The starting design was a 63-residue helical minibinder that lay against a largely helical face of its target, a bacterial toxin.

Target sequence: MYRLSVEASTDLDSILDYSFINFGANVMIKYYKSLEKCFDILDDNPDLGIEVEHIRPDYLCLQHRSHLIFYKKIKVGILIVRLLHANMDVSRHFN

Starting design: MSLADRMIELAEEAKEVLNSRNASSRERKRVRRELLDRLEALGPDSFGSPEEYLAVFKKIVEI

In silico complex, binder last:
């Protein structure tokens, strides 16, 4: 199973607000459903992402449409650690 | 009471029930998906404003 960190939950909320304001309700709800499916796929296939050791050891990254999903493996599944727009400066959003 | 208020109350009650019985991630996902499908079928025009629709949506995804 997958879980979202507090930071990833906040990221998701911002993504959904942006999608609603710019593209409307139908696009927002469909995008959320596609993200949730992507999280399920990553939970089933944790090695689909690319290792991002220059950011953090044990972090993996997968791009879904315009967003980067950062996650790591945990004892029972995966932890989604951040959801960032693909055009963002990724280094600024990690310690 | 508005449709948005009723759906928010329903989402909050569902979350409380699921939390009280330590429901699995699979069960939570099933409940979220059922309510999201209902919300999508109603569409934003069934609500008093787009903001009401968004508020309901956010409560459902928090389940």
């Amino acid at each position: 199973m997958y879980r979202l960190s507090v930071e990833a939950s906040t990221d998701l909320d911002s993504i959904l607000d942006y999608s609603f304001i710019n593209f409307g309700a139908n696009v927002m709800i469909k995008y959320y459903k596609s993200l949730e499916k992507c999280f399920d796929i990553l939970d089933d296939n944790p090695d689909l992402g690319i290792e991002v050791e220059h950011i953090r050891p044990d972090y993996l990254c997968l791009q879904h449409r315009s967003h980067l999903i950062f996650y790591k493996k945990i004892k029972v599944g995966i932890l989604i650690v951040r959801l960032l727009h693909a055009n963002m400066d990724v280094s600024r959003h990690f310690n | 009471m508005s449709l948005a208020d009723r759906m928010i109350e329903l989402a909050e009650e569902a979350k409380e029930v699921l939390n009280s019985r330590n429901a699995s991630s699979r069960e939570r996902k099933r409940v979220r998906r059922e309510l999201l499908d209902r919300l999508e079928a109603l569409g934003p025009d069934s609500f008093g404003s787009p903001e009401e629709y968004l508020a309901v949506f956010k409560k459902i995804v928090e389940i």

Binder helix 2 brought a row of charged side chains to the toxin's K33, E36 and D40, with L36 among them resting on toxin I29 and Y32. Helix 3 covered a more hydrophobic patch, setting F57 against toxin L16, M28, I29 and Y32, while its K58 paired with toxin D13 and D17.

All structures and binding changes described here were computed predictions, not experimental observations. At each step, a script mutated the best design so far, called the reference, and the variant was compared with it.

## Step 1: S25→V and L36→D

Together, S25→V and L36→D in helix 2 were predicted to be severely damaging. Binder S25 had touched toxin M1, and L36 had covered toxin I29 and Y32. The variant could not be placed reliably, so its contacts were unknown. Putting a carboxylate against hydrophobic side chains was a plausible cause, but the two mutations were not separated.

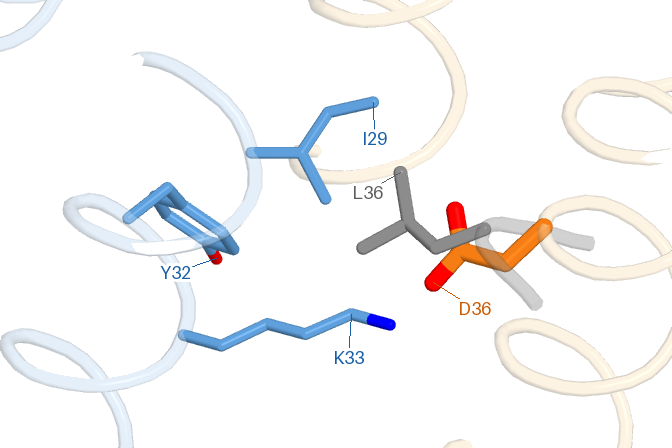
L36→D beside toxin I29, Y32 and K33, with the old side chain in gray, the new one in orange and target residues in blue. Each close-up shows one of several predicted models, with close polar atoms joined by dashes; only those that persist from model to model count as bonds in the text.

## Step 2: S25→R

S25→R in helix 2 was expected to enhance affinity, and it became the reference. Where serine had met toxin M1, the longer arginine lay against toxin R3. Binder K29 also gained contact with toxin M1, and binder P44 with toxin N26. The extra packing may have helped, though two neighboring positive charges left the gain only partly explained.

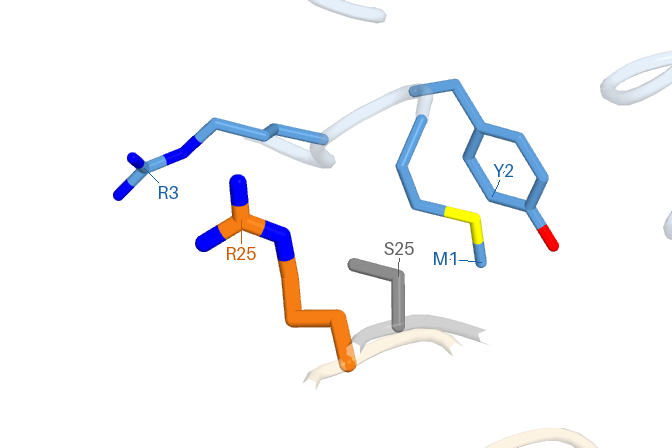
S25→R with toxin M1, Y2 and R3.

## Step 3: Y53→F

Removing a hydroxyl from helix 3 with Y53→F was expected to reduce affinity. The tyrosine had touched toxin A25, whereas phenylalanine also reached F20 and I29. Binder R25 left toxin R3 for Y2 and salt bridges with D40 and D43, while binder K29 lost toxin M1. These mostly attractive contacts did not explain the result, and tyrosine stayed.

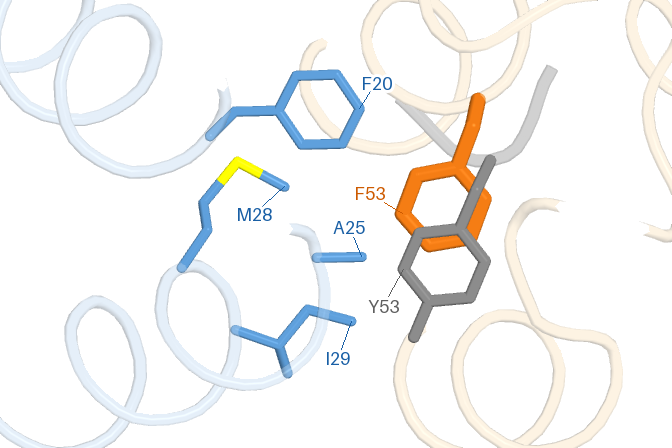
Y53→F among toxin F20, A25, M28 and I29.

## Step 4: V17→E

V17→E in helix 1 was predicted to be tolerated, with little change either way. Neither side chain made a lasting contact with the toxin, which probably explained why the added charge mattered so little. The mutation was not kept.

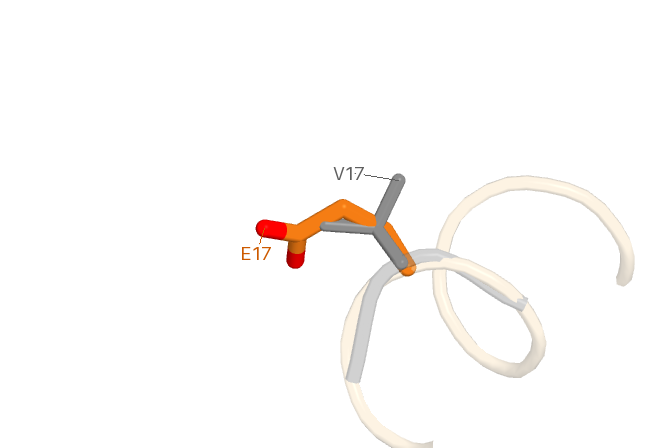
V17→E, with no toxin residue near enough to be drawn.

## Step 5: R33→S and D37→N

The helix 2 pair R33→S and D37→N was expected to reduce affinity sharply. Binder R33 had lain along toxin K33 and formed a salt bridge with E36, and serine did neither. Binder D37's salt bridge to toxin K33 became a hydrogen bond from neutral asparagine. Losing two charge pairs at once probably contributed, and the reference stood.

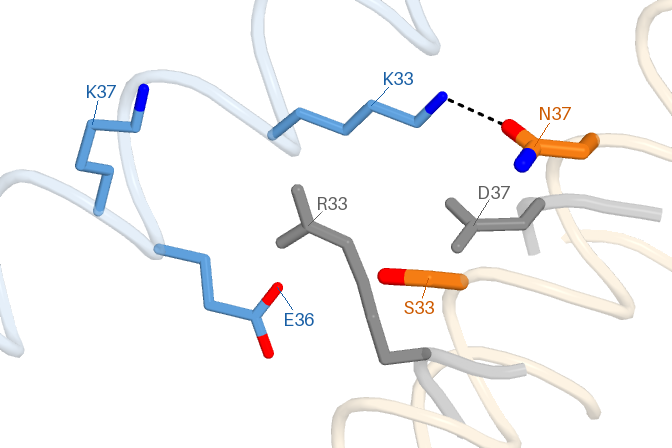
R33→S and D37→N facing toxin K33, E36 and K37.

## Step 6: R32→M

Predicted affinity was essentially unchanged by R32→M in helix 2. In the reference, the arginine only grazed toxin Y32 and E36. Methionine settled against that tyrosine, while binder K58 lost its salt bridge to toxin D13. The arginine's charge seemed dispensable here, but the swap earned no place in the reference.

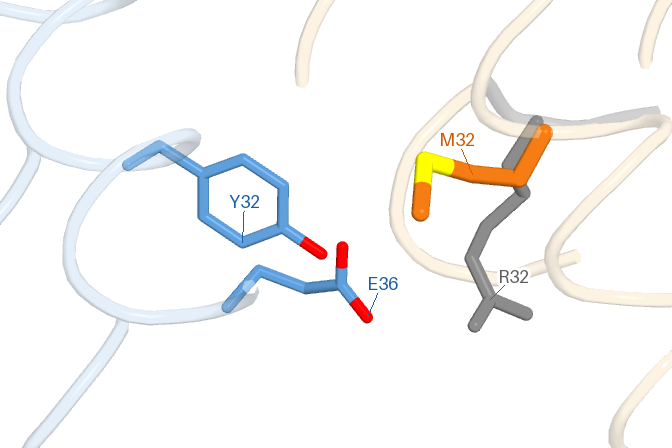
R32→M next to toxin Y32 and E36.

## Step 7: R25→V

R25→V in helix 2 was predicted to be damaging, so arginine remained. The short valine touched toxin M1 instead of R3, much as the original serine had. The contacts that binder K29 and P44 had gained in step 2 also vanished, suggesting that arginine influenced how the wider interface sat.

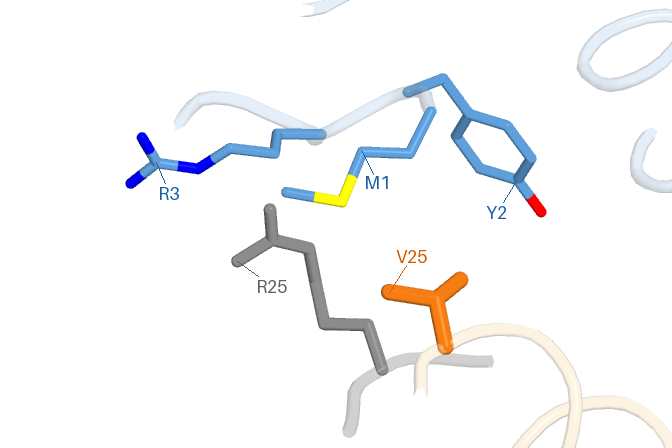
R25→V near toxin M1, Y2 and R3.

## Step 8: K29→A

Trimming a helix 2 side chain with K29→A was expected to reduce affinity. The lysine had contacted toxin M1 and Y2 and formed a salt bridge with D40, whereas alanine only brushed toxin E36. A methyl group offers nothing polar to this acidic patch, a likely reason for the loss. Lysine was retained.

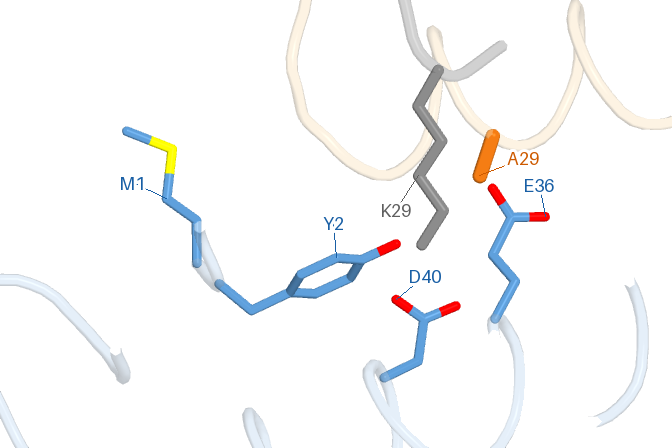
K29→A with toxin M1, Y2, E36 and D40.

## Step 9: R25→K and K29→I

Combining R25→K and K29→I in helix 2 was predicted to be highly damaging. Binder K25 kept a positive charge but lay on toxin M1 and Y2 rather than R3. Isoleucine gave up the salt bridge to toxin D40 and put a hydrocarbon against charged E36. That mismatch echoed step 8, although either mutation could have contributed. Neither was kept.

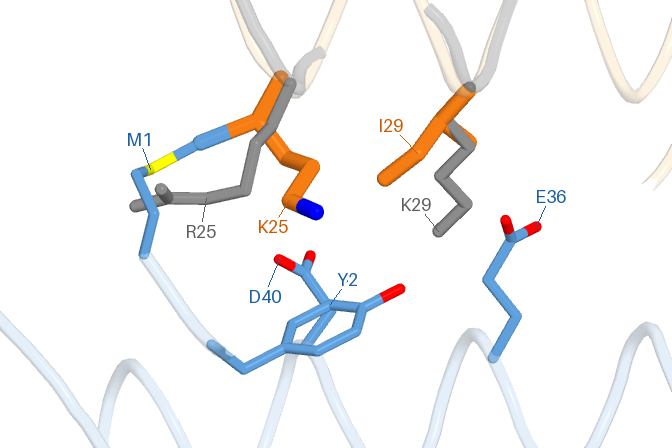
R25→K and K29→I near toxin M1, Y2, E36 and D40, with the old binder laid onto the new pose.

## Step 10: R25→Q and K58→N

A large reduction in affinity was expected from R25→Q in helix 2 with K58→N in helix 3. Glutamine traded toxin R3 for M1, and asparagine made no stable contact where lysine had bridged toxin D13 and D17. Neutral amides seemed poor substitutes at these two ends of the interface, though their separate effects were unknown. The pair was dropped.

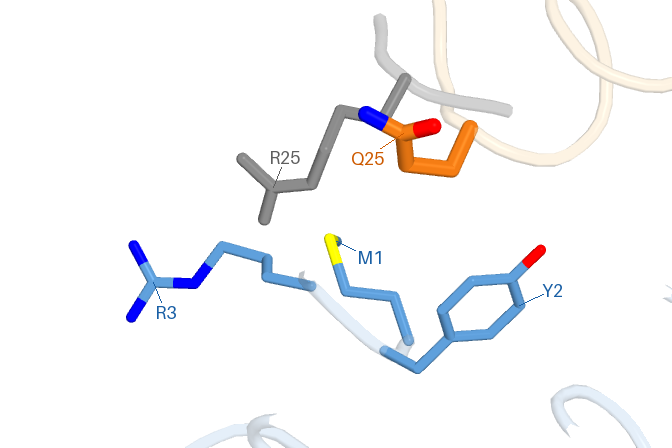
R25→Q beside toxin M1, Y2 and R3.

## Step 11: L36→F

On its own, L36→F in helix 2 was predicted to be severely damaging. Both side chains rested on toxin Y32, but the surroundings shifted: binder L39 lost toxin I29, binder K29 lost toxin M1, and binder R25 gained contacts with toxin Y2. The bulkier, rigid ring may have fitted poorly between the helices despite being hydrophobic. Leucine stayed.

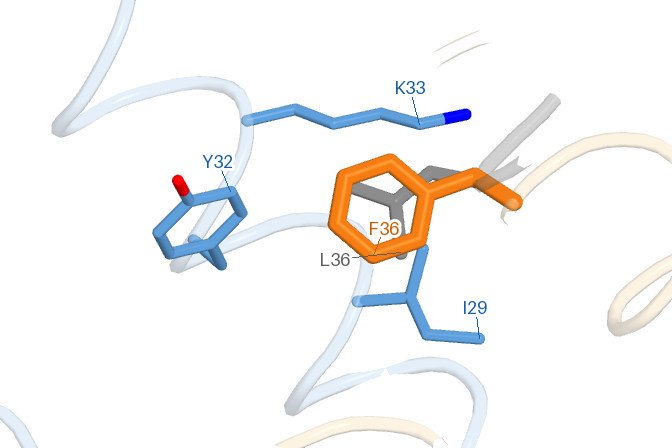
L36→F with toxin I29, Y32 and K33.

## Step 12: R33→H and K58→Y

R33→H in helix 2 and K58→Y in helix 3 were jointly predicted to be advantageous, and both entered the reference. Histidine still lay against toxin K33, without arginine's like-charge pairing, and held toxin E36 through a hydrogen bond instead of a salt bridge.

Tyrosine surrendered lysine's two salt bridges but spread across toxin D13, L16 and D17, hydrogen bonding to D17 and the backbone of D13. Binder R25 also moved from toxin R3 to Y2 and a salt bridge with D43. Broader packing and less repulsion may both have helped, but neither mutation was tested alone.

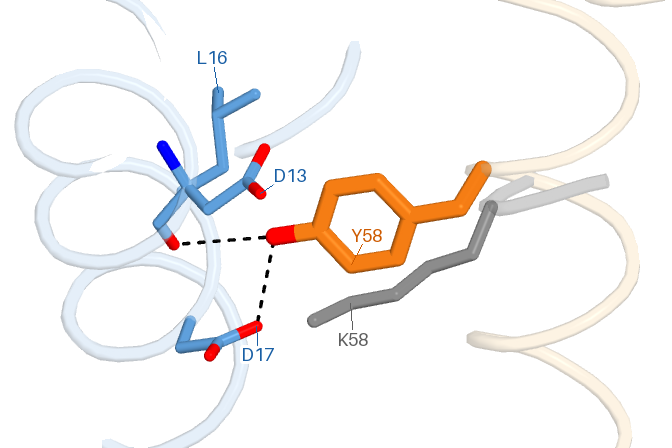
K58→Y alongside toxin D13, L16 and D17.

## Step 13: L54→K and Y58→K

Placing two lysines in helix 3, L54→K and Y58→K, was expected to reduce affinity. Binder K54 kept leucine's contact with toxin M28 and gained a salt bridge to D17, but lost F20. Binder K58 only skimmed toxin D13 and D17. The new charge pair apparently could not replace the lost packing and hydrogen bonds, and the reference held.

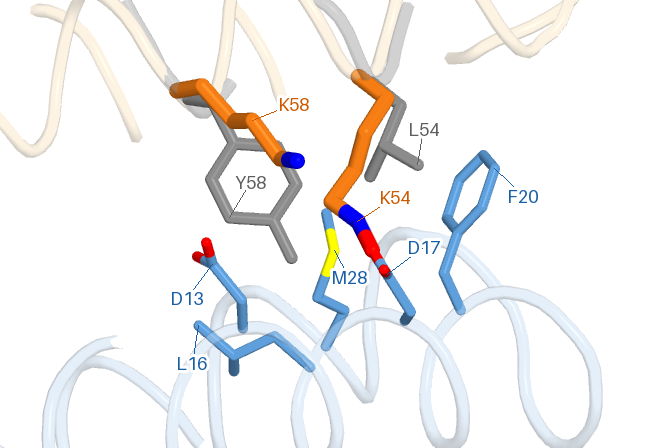
L54→K and Y58→K with toxin D13, L16, D17, F20 and M28.

## Step 14: R32→L and P50→W

R32→L in helix 2 with P50→W in helix 3 was predicted to be very damaging and was discarded. Leucine lost the salt bridge that arginine made to toxin E36 in this reference. Proline had sat on toxin F20, but tryptophan met toxin I50 and L62, with the binder in a different pose. The earlier tolerance of R32→M cast suspicion on the bulky tryptophan without proving it responsible.

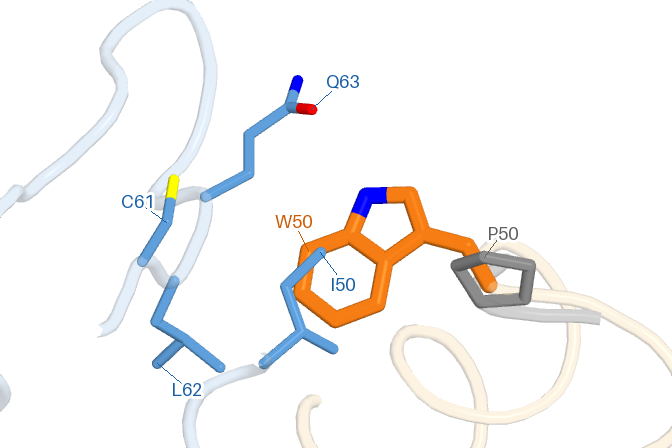
P50→W near toxin I50, C61, L62 and Q63, with the old binder laid onto the new pose.

## Step 15: K29→S and E40→A

Shortening two helix 2 residues, K29→S and E40→A, was predicted to be tolerated, leaving the reference unchanged. Serine lost the salt bridge to toxin D40 but hydrogen bonded to E36. Alanine lost the bridge to toxin K30 and most of the contact with N26 and I29. Unlike the alanine of step 8, serine preserved a polar link to the acidic patch, which may have been enough.

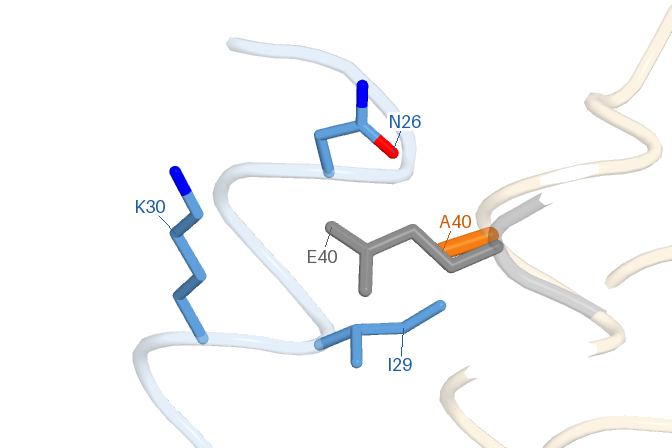
E40→A opposite toxin N26, I29 and K30.

## Step 16: R25→G and H33→D

Affinity was expected to fall with R25→G and H33→D, both in helix 2. Glycine lost arginine's contacts with toxin Y2 and D43 and scarcely reached M1. Aspartate put a negative charge beside toxin E36, where histidine had made a hydrogen bond. Lost attraction and new repulsion were both plausible causes, and neither mutation was carried forward.

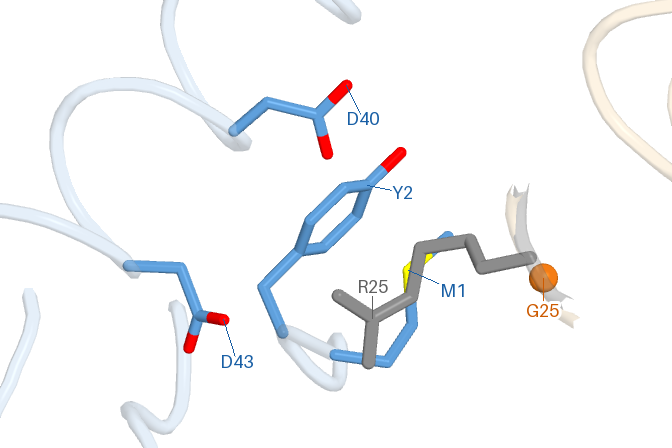
R25→G with toxin M1, Y2, D40 and D43.

## Step 17: K29→Y and L36→H

The helix 2 mutations K29→Y and L36→H were predicted to be strongly damaging and were rejected. Lysine had engaged toxin E36 and D40, and leucine had lain on toxin Y32 and K33. No dependable pose emerged to show the new contacts. A polar ring may have suited leucine's site poorly, though the tyrosine could also have contributed.

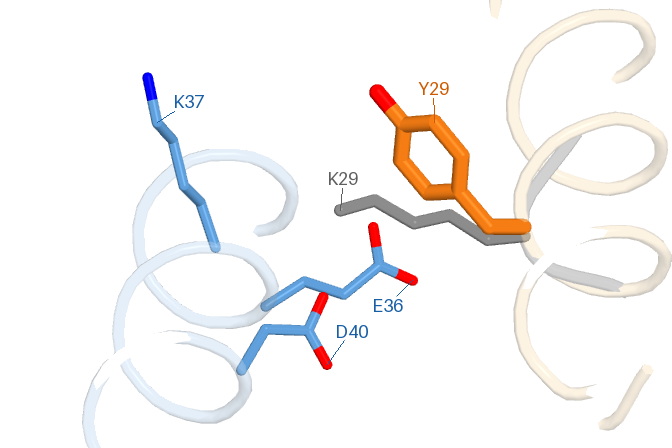
K29→Y near toxin E36, K37 and D40, with the variant laid onto the earlier design's pose.

## What the predictions favored

The best design came from step 12 and carried S25→R, R33→H and K58→Y. Its interface was modelled with confidence, and it was predicted to be a large improvement on the start.

Final design: MSLADRMIELAEEAKEVLNSRNASRRERKRVRHELLDRLEALGPDSFGSPEEYLAVFYKIVEI

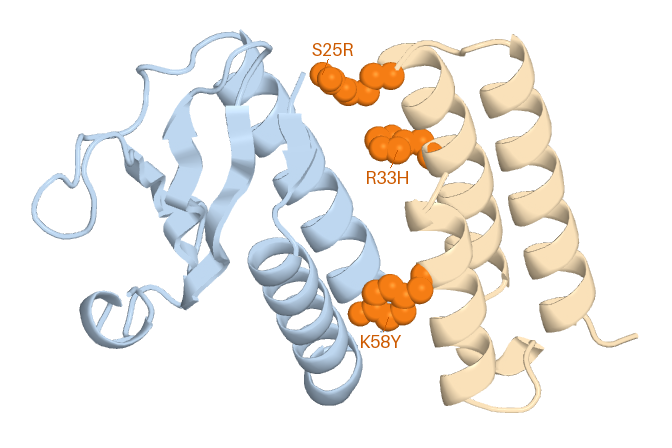
The final complex, with the toxin in pale blue, the binder in pale orange and side chains that differ from the start as orange spheres.

Along binder helix 2, the predictions favored polar partners for the toxin's charges: arginine at 25, lysine or possibly a small hydrogen bond donor at 29, histidine at 33 beside toxin E36, and aspartate at 37 opposite toxin K33. Leucine was preferred at binder position 36, while 32 and 40 looked more forgiving.

Along helix 3, they favored packing. Binder P50, Y53 and L54 gathered around toxin F20, and Y58, introduced together with H33, combined a broad ring with hydrogen bonds. Binder F57 and V61 covered hydrophobic surface too, though neither was varied.

The predictions argued against phenylalanine at binder position 36 or 53, valine at 25 and alanine at 29. Paired mutations added less certain warnings against polar residues at 36, an acid at 33, a bulky ring at 50, lysine at 54, and removing the charge pairs at 33 and 37 together.